A nanobody against succinate dehydrogenase assembly factor 2

The target is succinate dehydrogenase assembly factor 2 from Roseobacteraceae.

Target sequence: MTNVSDNEARLKRARMRSMRRGIKEMDLILVAYCEARLTTMDPATLTQYESLLNENDQDLYQWVSGQAEAPETLQTMVADIRSVALLATGGVGLRG

Starting nanobody: EVQLVESGGGLVQAGGSLRLSCVASGIPSSSLFMAWYRQPPGNERDWVATILGDLTKYADSVKGRFTVSRDNAKNTLYLQMNSLEPEDTATYYCWDFRYQIWGQGTLVTVSS

Predicted starting complex, target first:
Amino acid sequence: MTNVSDNEARLKRARMRSMRRGIKEMDLILVAYCEARLTTMDPATLTQYESLLNENDQDLYQWVSGQAEAPETLQTMVADIRSVALLATGGVGLRG
Amino acid sequence: EVQLVESGGGLVQAGGSLRLSCVASGIPSSSLFMAWYRQPPGNERDWVATILGDLTKYADSVKGRFTVSRDNAKNTLYLQMNSLEPEDTATYYCWDFRYQIWGQGTLVTVSS
């Protein structure tokens, strides 16, 4: 096995794309999601996450905040993202 | 400049109700990702509830008694507190996740 890093490279890129969004809320929400889920995603789930990361931040935030309904193919993942974001805020105070 | 101002605190008897308001100013649109925290006297600030769009989550200690809501036209976040208990005594703060700011707090005292 000459390069185990293909999966590691996908995970690294997904993490970087999650933390560098154009909306602060999306930074916070997707960083929390990565911390909770990224390393345990099976390949199909990771492919779906990469597809979600291709969407623009205004659409993502509208879906996650419930202002608009997510595309059917992403609805389960968007619901999971919401649940993780709400859990992450339930700890001891978040500070900037 | 973005500011959050809490109001509605006061002295209330156990079993009573209060509604707190958090008015946001200096923002171009309603903030959809916000939370309420509280700091009991001599203690750390504790999480109470979060709102993300239409979704809400509550600390176990307040579930069924407290409700978060929002009036987007007024840029105002509310916390309806029912069946208040002496242990709900605290300074209540709102927090805005986009701007990462606190309000100044409003004191709630629940007696006997």

The site is mostly helical, spanning target residues I23 to I29, Y61 to Q67 and R82 to G90. Numbering runs sequentially along each chain, without an antibody scheme. Every structure and outcome here is computed, not measured. Each design alters the binder in the reference, our best so far, initially the starting nanobody.

Problem. Can L to I at position 52 beat the reference in predicted binding?

Solution. No, it falls far short. L52, in CDR2, lies against target I29 and S65, whereas the variant cannot be placed reliably. Branching nearer the backbone may spoil the fit.

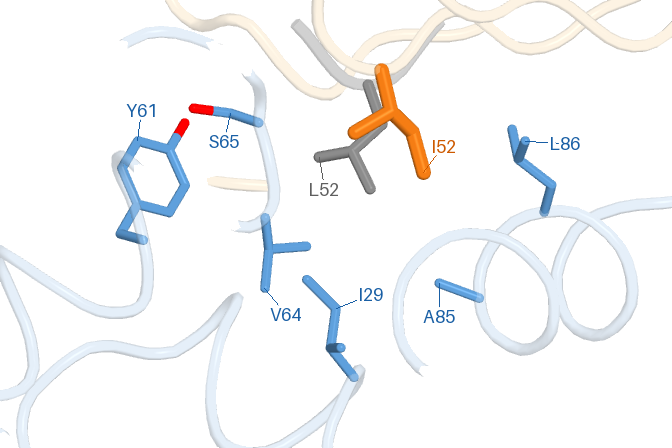
L to I at position 52 near target I29 and S65, with the old side chain gray, the new orange and the target blue. Throughout, dashed lines are the polar contacts of just the one model drawn; only those that persist from model to model count as bonds in the text.

Problem. Weaker or stronger in the model: L to F at position 55 with R to L at position 98?

Solution. Stronger, and this becomes the reference. In CDR2, F55 keeps leucine's contacts with target R82 and L86 and adds S65 and G66. In CDR3, L98 touches target K24 and E25 but gives up arginine's salt bridge to E25. Binder Y37 and D54 gain hydrogen bonds to the target's T89 backbone and Q67, respectively. We cannot yet divide the credit.

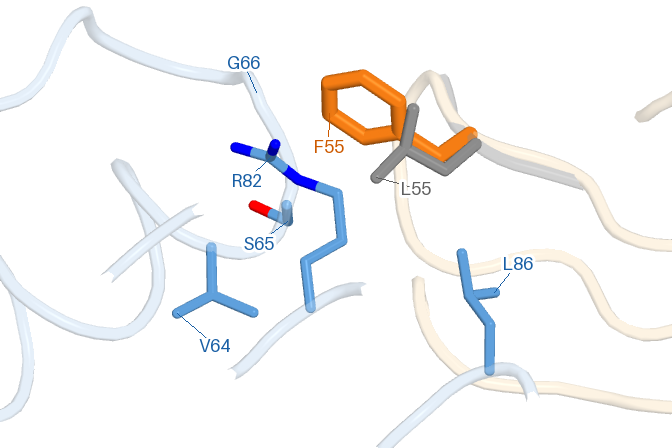
L to F at position 55, with target S65, G66, R82 and L86.

Problem. Could you say whether F to G at position 55 is predicted to favor binding?

Solution. No, it is very unfavorable. Glycine loses target S65 and G66 and only grazes R82 and L86. Binder D54 trades its bond to target Q67 for a salt bridge with R82, apparently poor compensation for the ring.

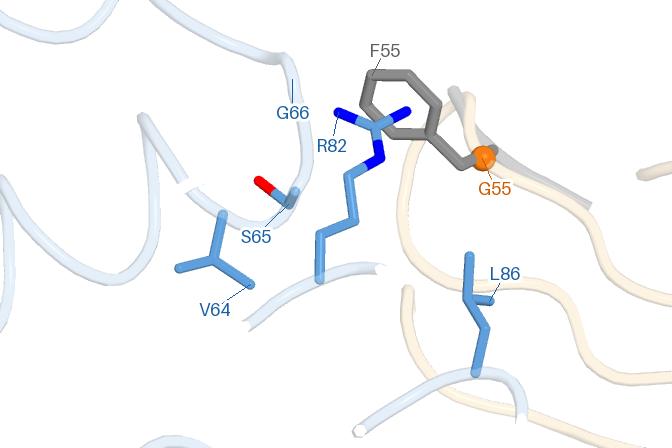
F to G at position 55, with target S65, G66, R82 and L86.

Problem. Can L to T at position 32 with G to S at position 53 out-bind the reference in the model?

Solution. No, it falls far short. L32, in CDR1, rests on target Y61 and Q67, and G53 skims S65 and Q67. The variant has no dependable placement, and either substitution could be responsible.

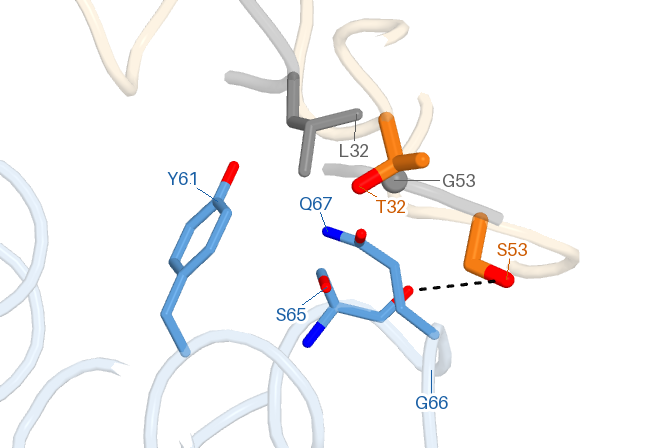
L to T at position 32 and G to S at position 53, with target Y61, S65 and Q67.

Problem. Is predicted binding weaker or stronger with L to I at position 52 and D to Q at position 54?

Solution. Weaker. I52 keeps target S65 but exchanges I29 for A85 and L86. Q54 retains the backbone hydrogen bond to target S65 and loses the bond to Q67. Either loss may matter.

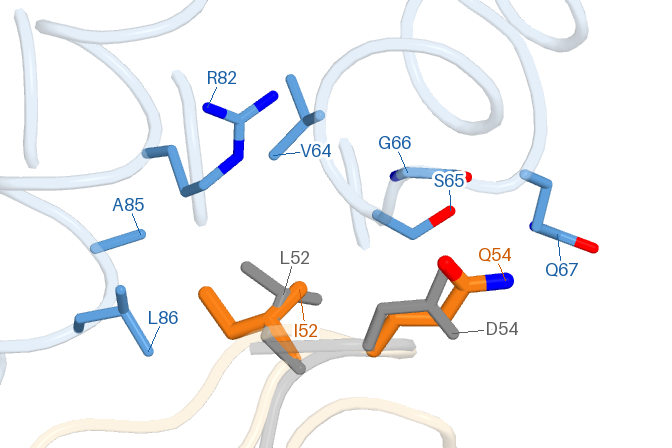
L to I at position 52 and D to Q at position 54, with target S65, Q67, A85 and L86.

Problem. Would you expect L to R at position 98 to favor binding?

Solution. Yes, it is predicted to be favorable, and becomes the reference. Leucine merely touched target K24 and E25; positively charged arginine restores the E25 salt bridge, the likely benefit. Binder F33, F97 and Q100 also pick up target E25, L28 and K24, respectively. Only F55 now differs from the start, so it earns credit for the overall gain.

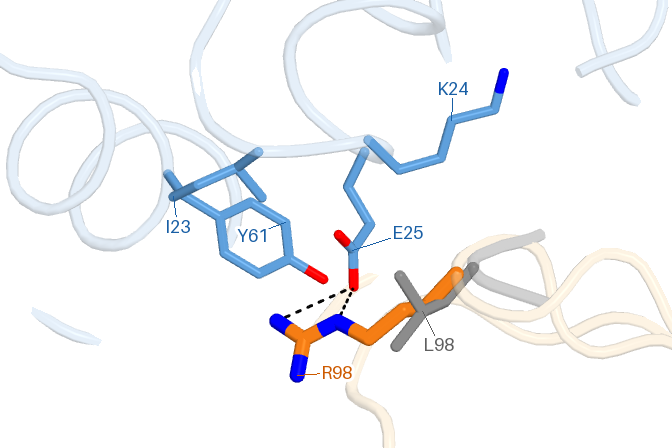
L to R at position 98, with target K24 and E25.

Problem. Can L to Q at position 52 surpass the reference in modelled binding?

Solution. No, it falls far short, and its position on the target is uncertain. A polar amide plausibly suits target I29 poorly, though isoleucine's earlier result suggests that shape matters too.

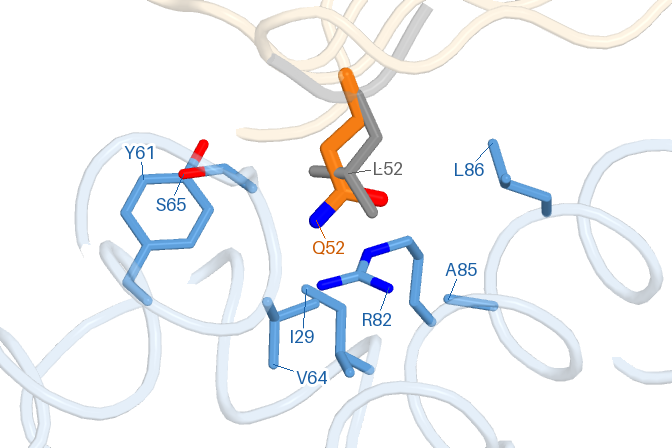
L to Q at position 52, laid onto the earlier design's pose, with target I29 and S65.

Problem. Weaker or stronger, as computed: F to L at position 55 with F to W at position 97?

Solution. Much weaker. L55 leaves target S65 and G66 for R82 and L86, and binder D54 loses its bonds to S65 and Q67. W97, in CDR3, touches target L28 and T89 as phenylalanine did. Undoing F55 could explain the drop, so tryptophan's effect stays unknown.

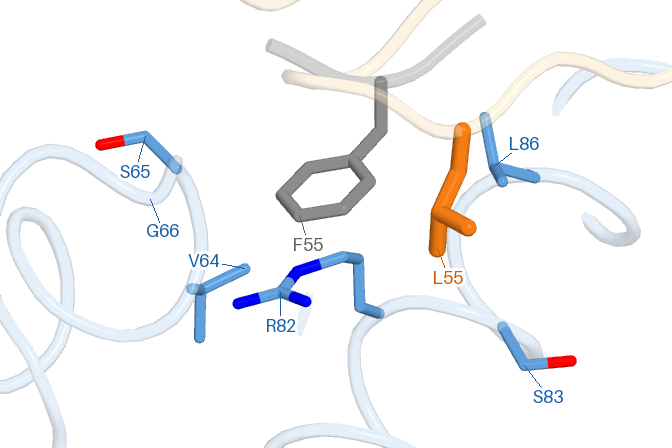
F to L at position 55, with target S65, G66, R82 and L86.

Problem. Is L to F at position 32 a favorable change for predicted binding?

Solution. No, unfavorable. Both side chains meet target Y61 and Q67, and binder Y37 and W95 even gain contact with target R95. The contacts do not explain the decline.

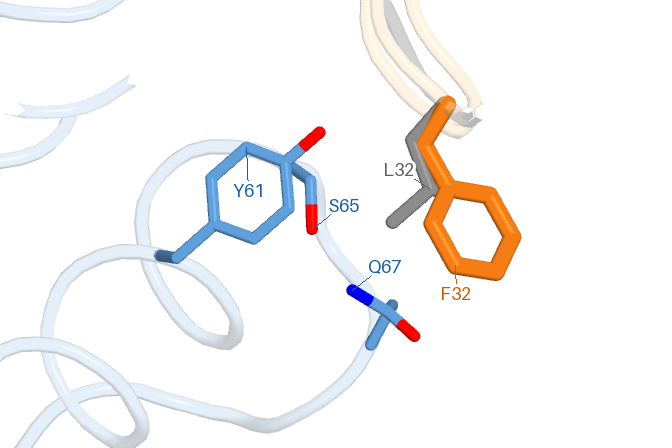
L to F at position 32, with target Y61 and Q67.

Problem. Can F to D at position 97 out-bind the reference, by prediction?

Solution. No, it falls far short. The ring lay against target L28 and T89; aspartate only brushes E25 and L28, and binder T50 loses its hydrogen bond to T89. A small acid probably covers leucine poorly and may repel target E25.

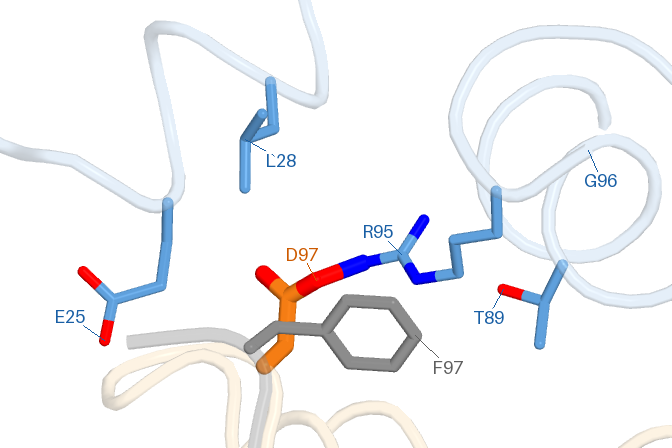
F to D at position 97, with target E25, L28 and T89.

Problem. Weaker or stronger in the model: F to M at position 55?

Solution. Weaker. Methionine keeps target R82 but not S65 or G66. Binder D54 again swaps target Q67 for an R82 salt bridge, and binder T50 loses its T89 bond. A flexible chain seems an incomplete substitute for a flat ring.

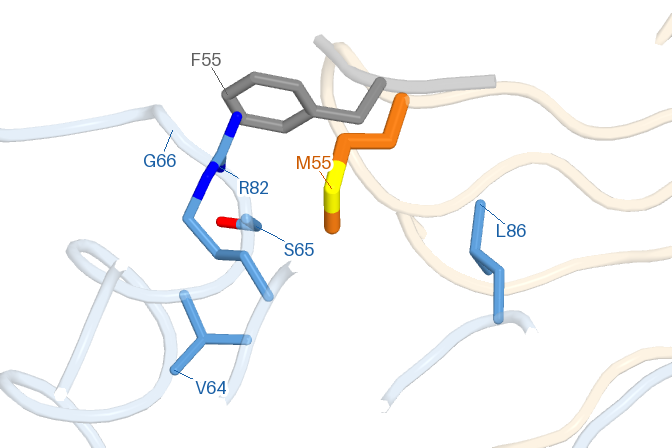
F to M at position 55, with target S65, G66 and R82.

Problem. Could you say whether L to E at position 32 helps computed binding?

Solution. No, it is unfavorable. Glutamate still touches target Y61 and Q67, so the contacts offer no explanation. Partly burying an unpaired charge may be the cost.

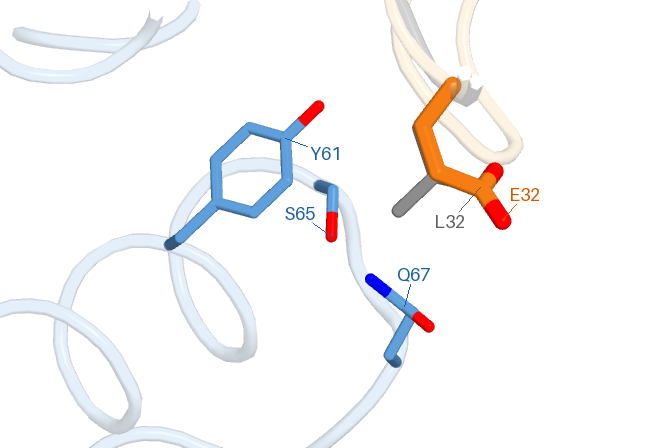
L to E at position 32, with target Y61 and Q67.

Problem. Can L to P at position 32 beat the reference in predicted binding?

Solution. No, it falls far short. Proline keeps target Y61 but loses Q67, while binder L52 leaves target I29 and binder D54 loses its Q67 bond. Constraining CDR1 may disturb neighboring CDR2.

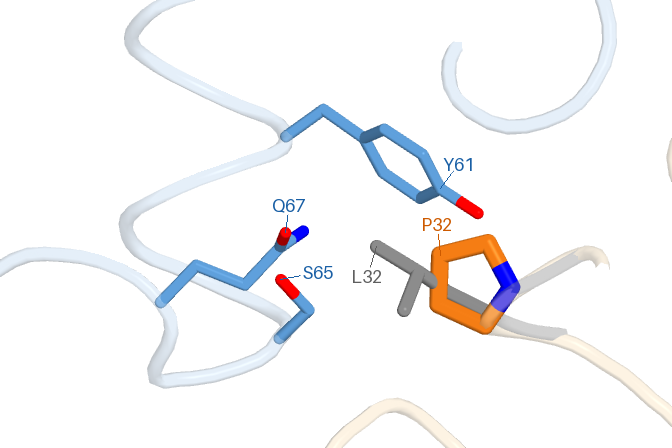
L to P at position 32, with target Y61 and Q67.

Problem. Is modelled binding weaker or stronger with D to E at position 54 and F to P at position 55?

Solution. Much weaker. E54 keeps the backbone bond to target S65 but not the bond to Q67. P55 touches target R82 and L86, abandoning S65 and G66. Losing the ring is a plausible cause, but the substitutions cannot be separated.

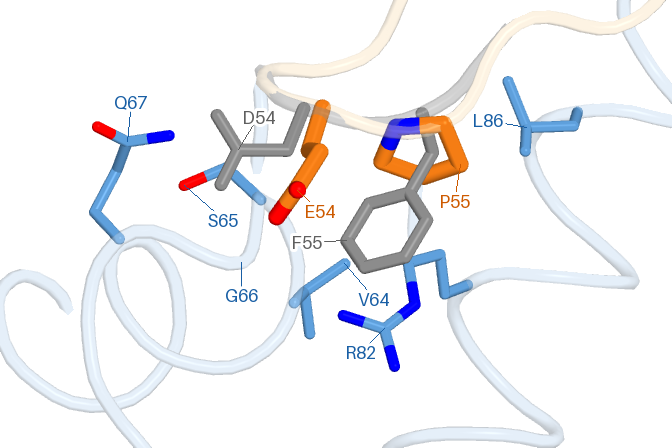
D to E at position 54 and F to P at position 55, with target S65, G66, Q67 and R82.

Problem. Does the model find L to T at position 32 with F to L at position 55 favorable for binding?

Solution. No, very unfavorable. T32 replaces leucine's packing against target Y61 and Q67 with a hydrogen bond to Y61. L55 here reaches target S65, G66 and R82, just as phenylalanine does, yet binder D54 loses its Q67 bond. Either substitution may be costly; touching the same residues need not mean fitting as well.

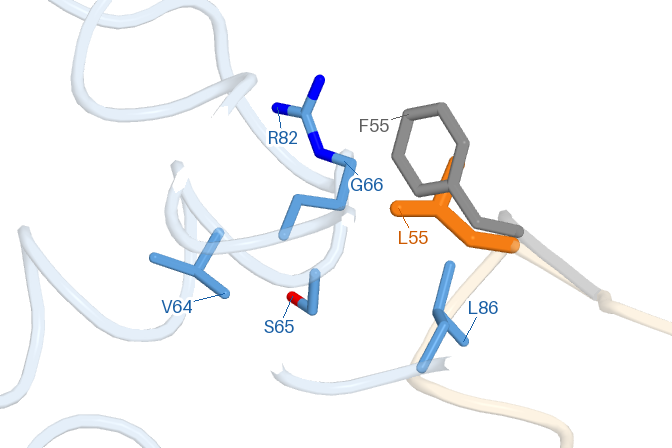
F to L at position 55, with target S65, G66 and R82.

Problem. Can T to N at position 50 out-bind the reference in the model?

Solution. No, it roughly ties, and the reference stays. Threonine, in CDR2, touches target L86 and hydrogen-bonds to T89. Asparagine keeps L86 and bonds instead to the target backbone at L86 and A88. These bonds may offset the losses, which include those made by binder Y37 to T89 and D54 to Q67.

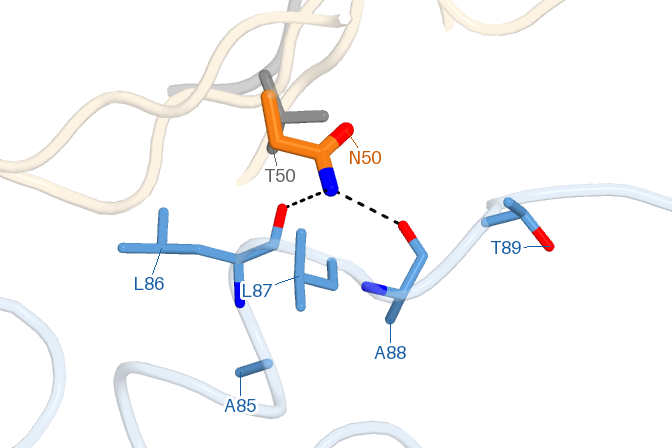
T to N at position 50, with target L86, A88 and T89.

Problem. Weaker or stronger, as predicted: G to L at position 53 with F to L at position 97?

Solution. Much weaker. L53 presses against target Q67, which glycine only skimmed, and L97 keeps target L28 but exchanges T89 for E25. Binder L52 moves from target I29 to V64. Added bulk, the missing ring or both may shift the interface.

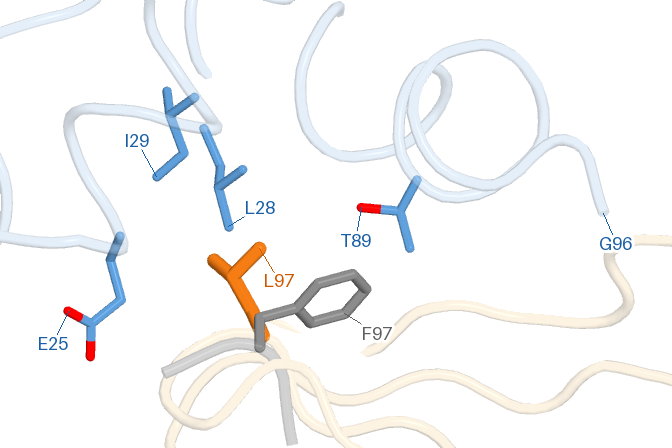
F to L at position 97, with target E25, L28 and T89.

Problem. Would you call L to Q at position 32 with T to Q at position 50 favorable for predicted binding?

Solution. No, very unfavorable. Q32 keeps target Y61 and Q67. Q50 keeps target L86 but bonds to the A85 backbone instead of T89. Binder F33 and Y37 lose target T89, and binder W47 loses G90. The longer side chain at 50 may push this patch apart, though Q32 could contribute.

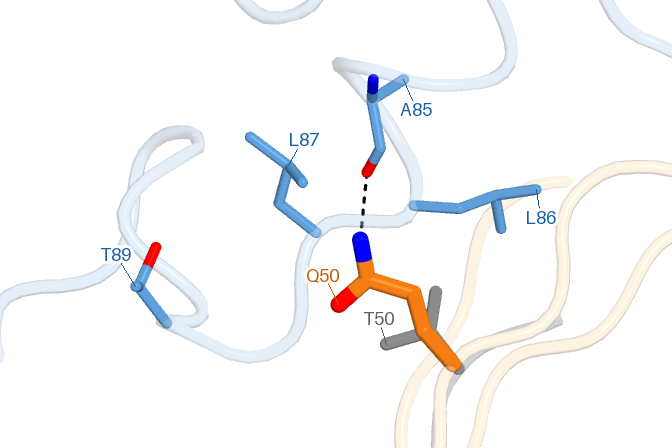
T to Q at position 50, with target A85, L86 and T89.

The best design overall is the starting nanobody with just L to F at position 55. Its interface is confidently modelled, and it is predicted to bind far better than the start.

Final sequence: EVQLVESGGGLVQAGGSLRLSCVASGIPSSSLFMAWYRQPPGNERDWVATILGDFTKYADSVKGRFTVSRDNAKNTLYLQMNSLEPEDTATYYCWDFRYQIWGQGTLVTVSS

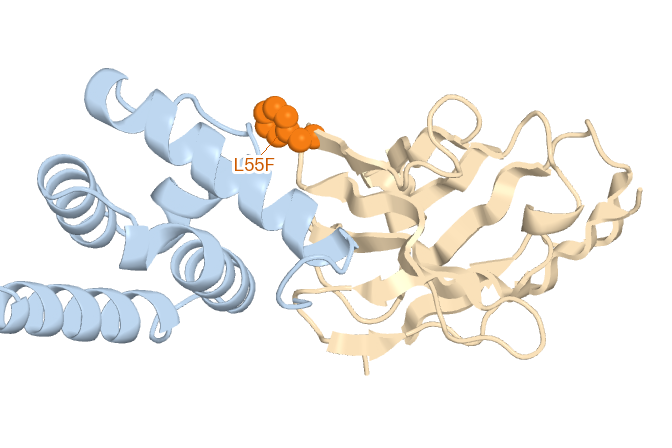
The final complex, target pale blue and binder pale orange, with the changed side chain as orange spheres.

What does this target want? The predictions favor phenylalanine at binder position 55, against target S65, G66 and R82, and arginine at 98, paired with target E25. They favor keeping leucine at 52 against target I29, leucine at 32 against Y61 and Q67, and phenylalanine at 97 against L28 and T89. Position 50 accepts a small hydrogen-bonding residue, threonine or asparagine. Binder G53 and D54 were only changed alongside other positions, so the case for keeping them is less certain.

The predictions argue against removing the ring at 55, placing an acid at 97, or using proline, glutamate or phenylalanine at 32. At 52, even isoleucine fares badly, so matching hydrophobicity without matching shape appears insufficient.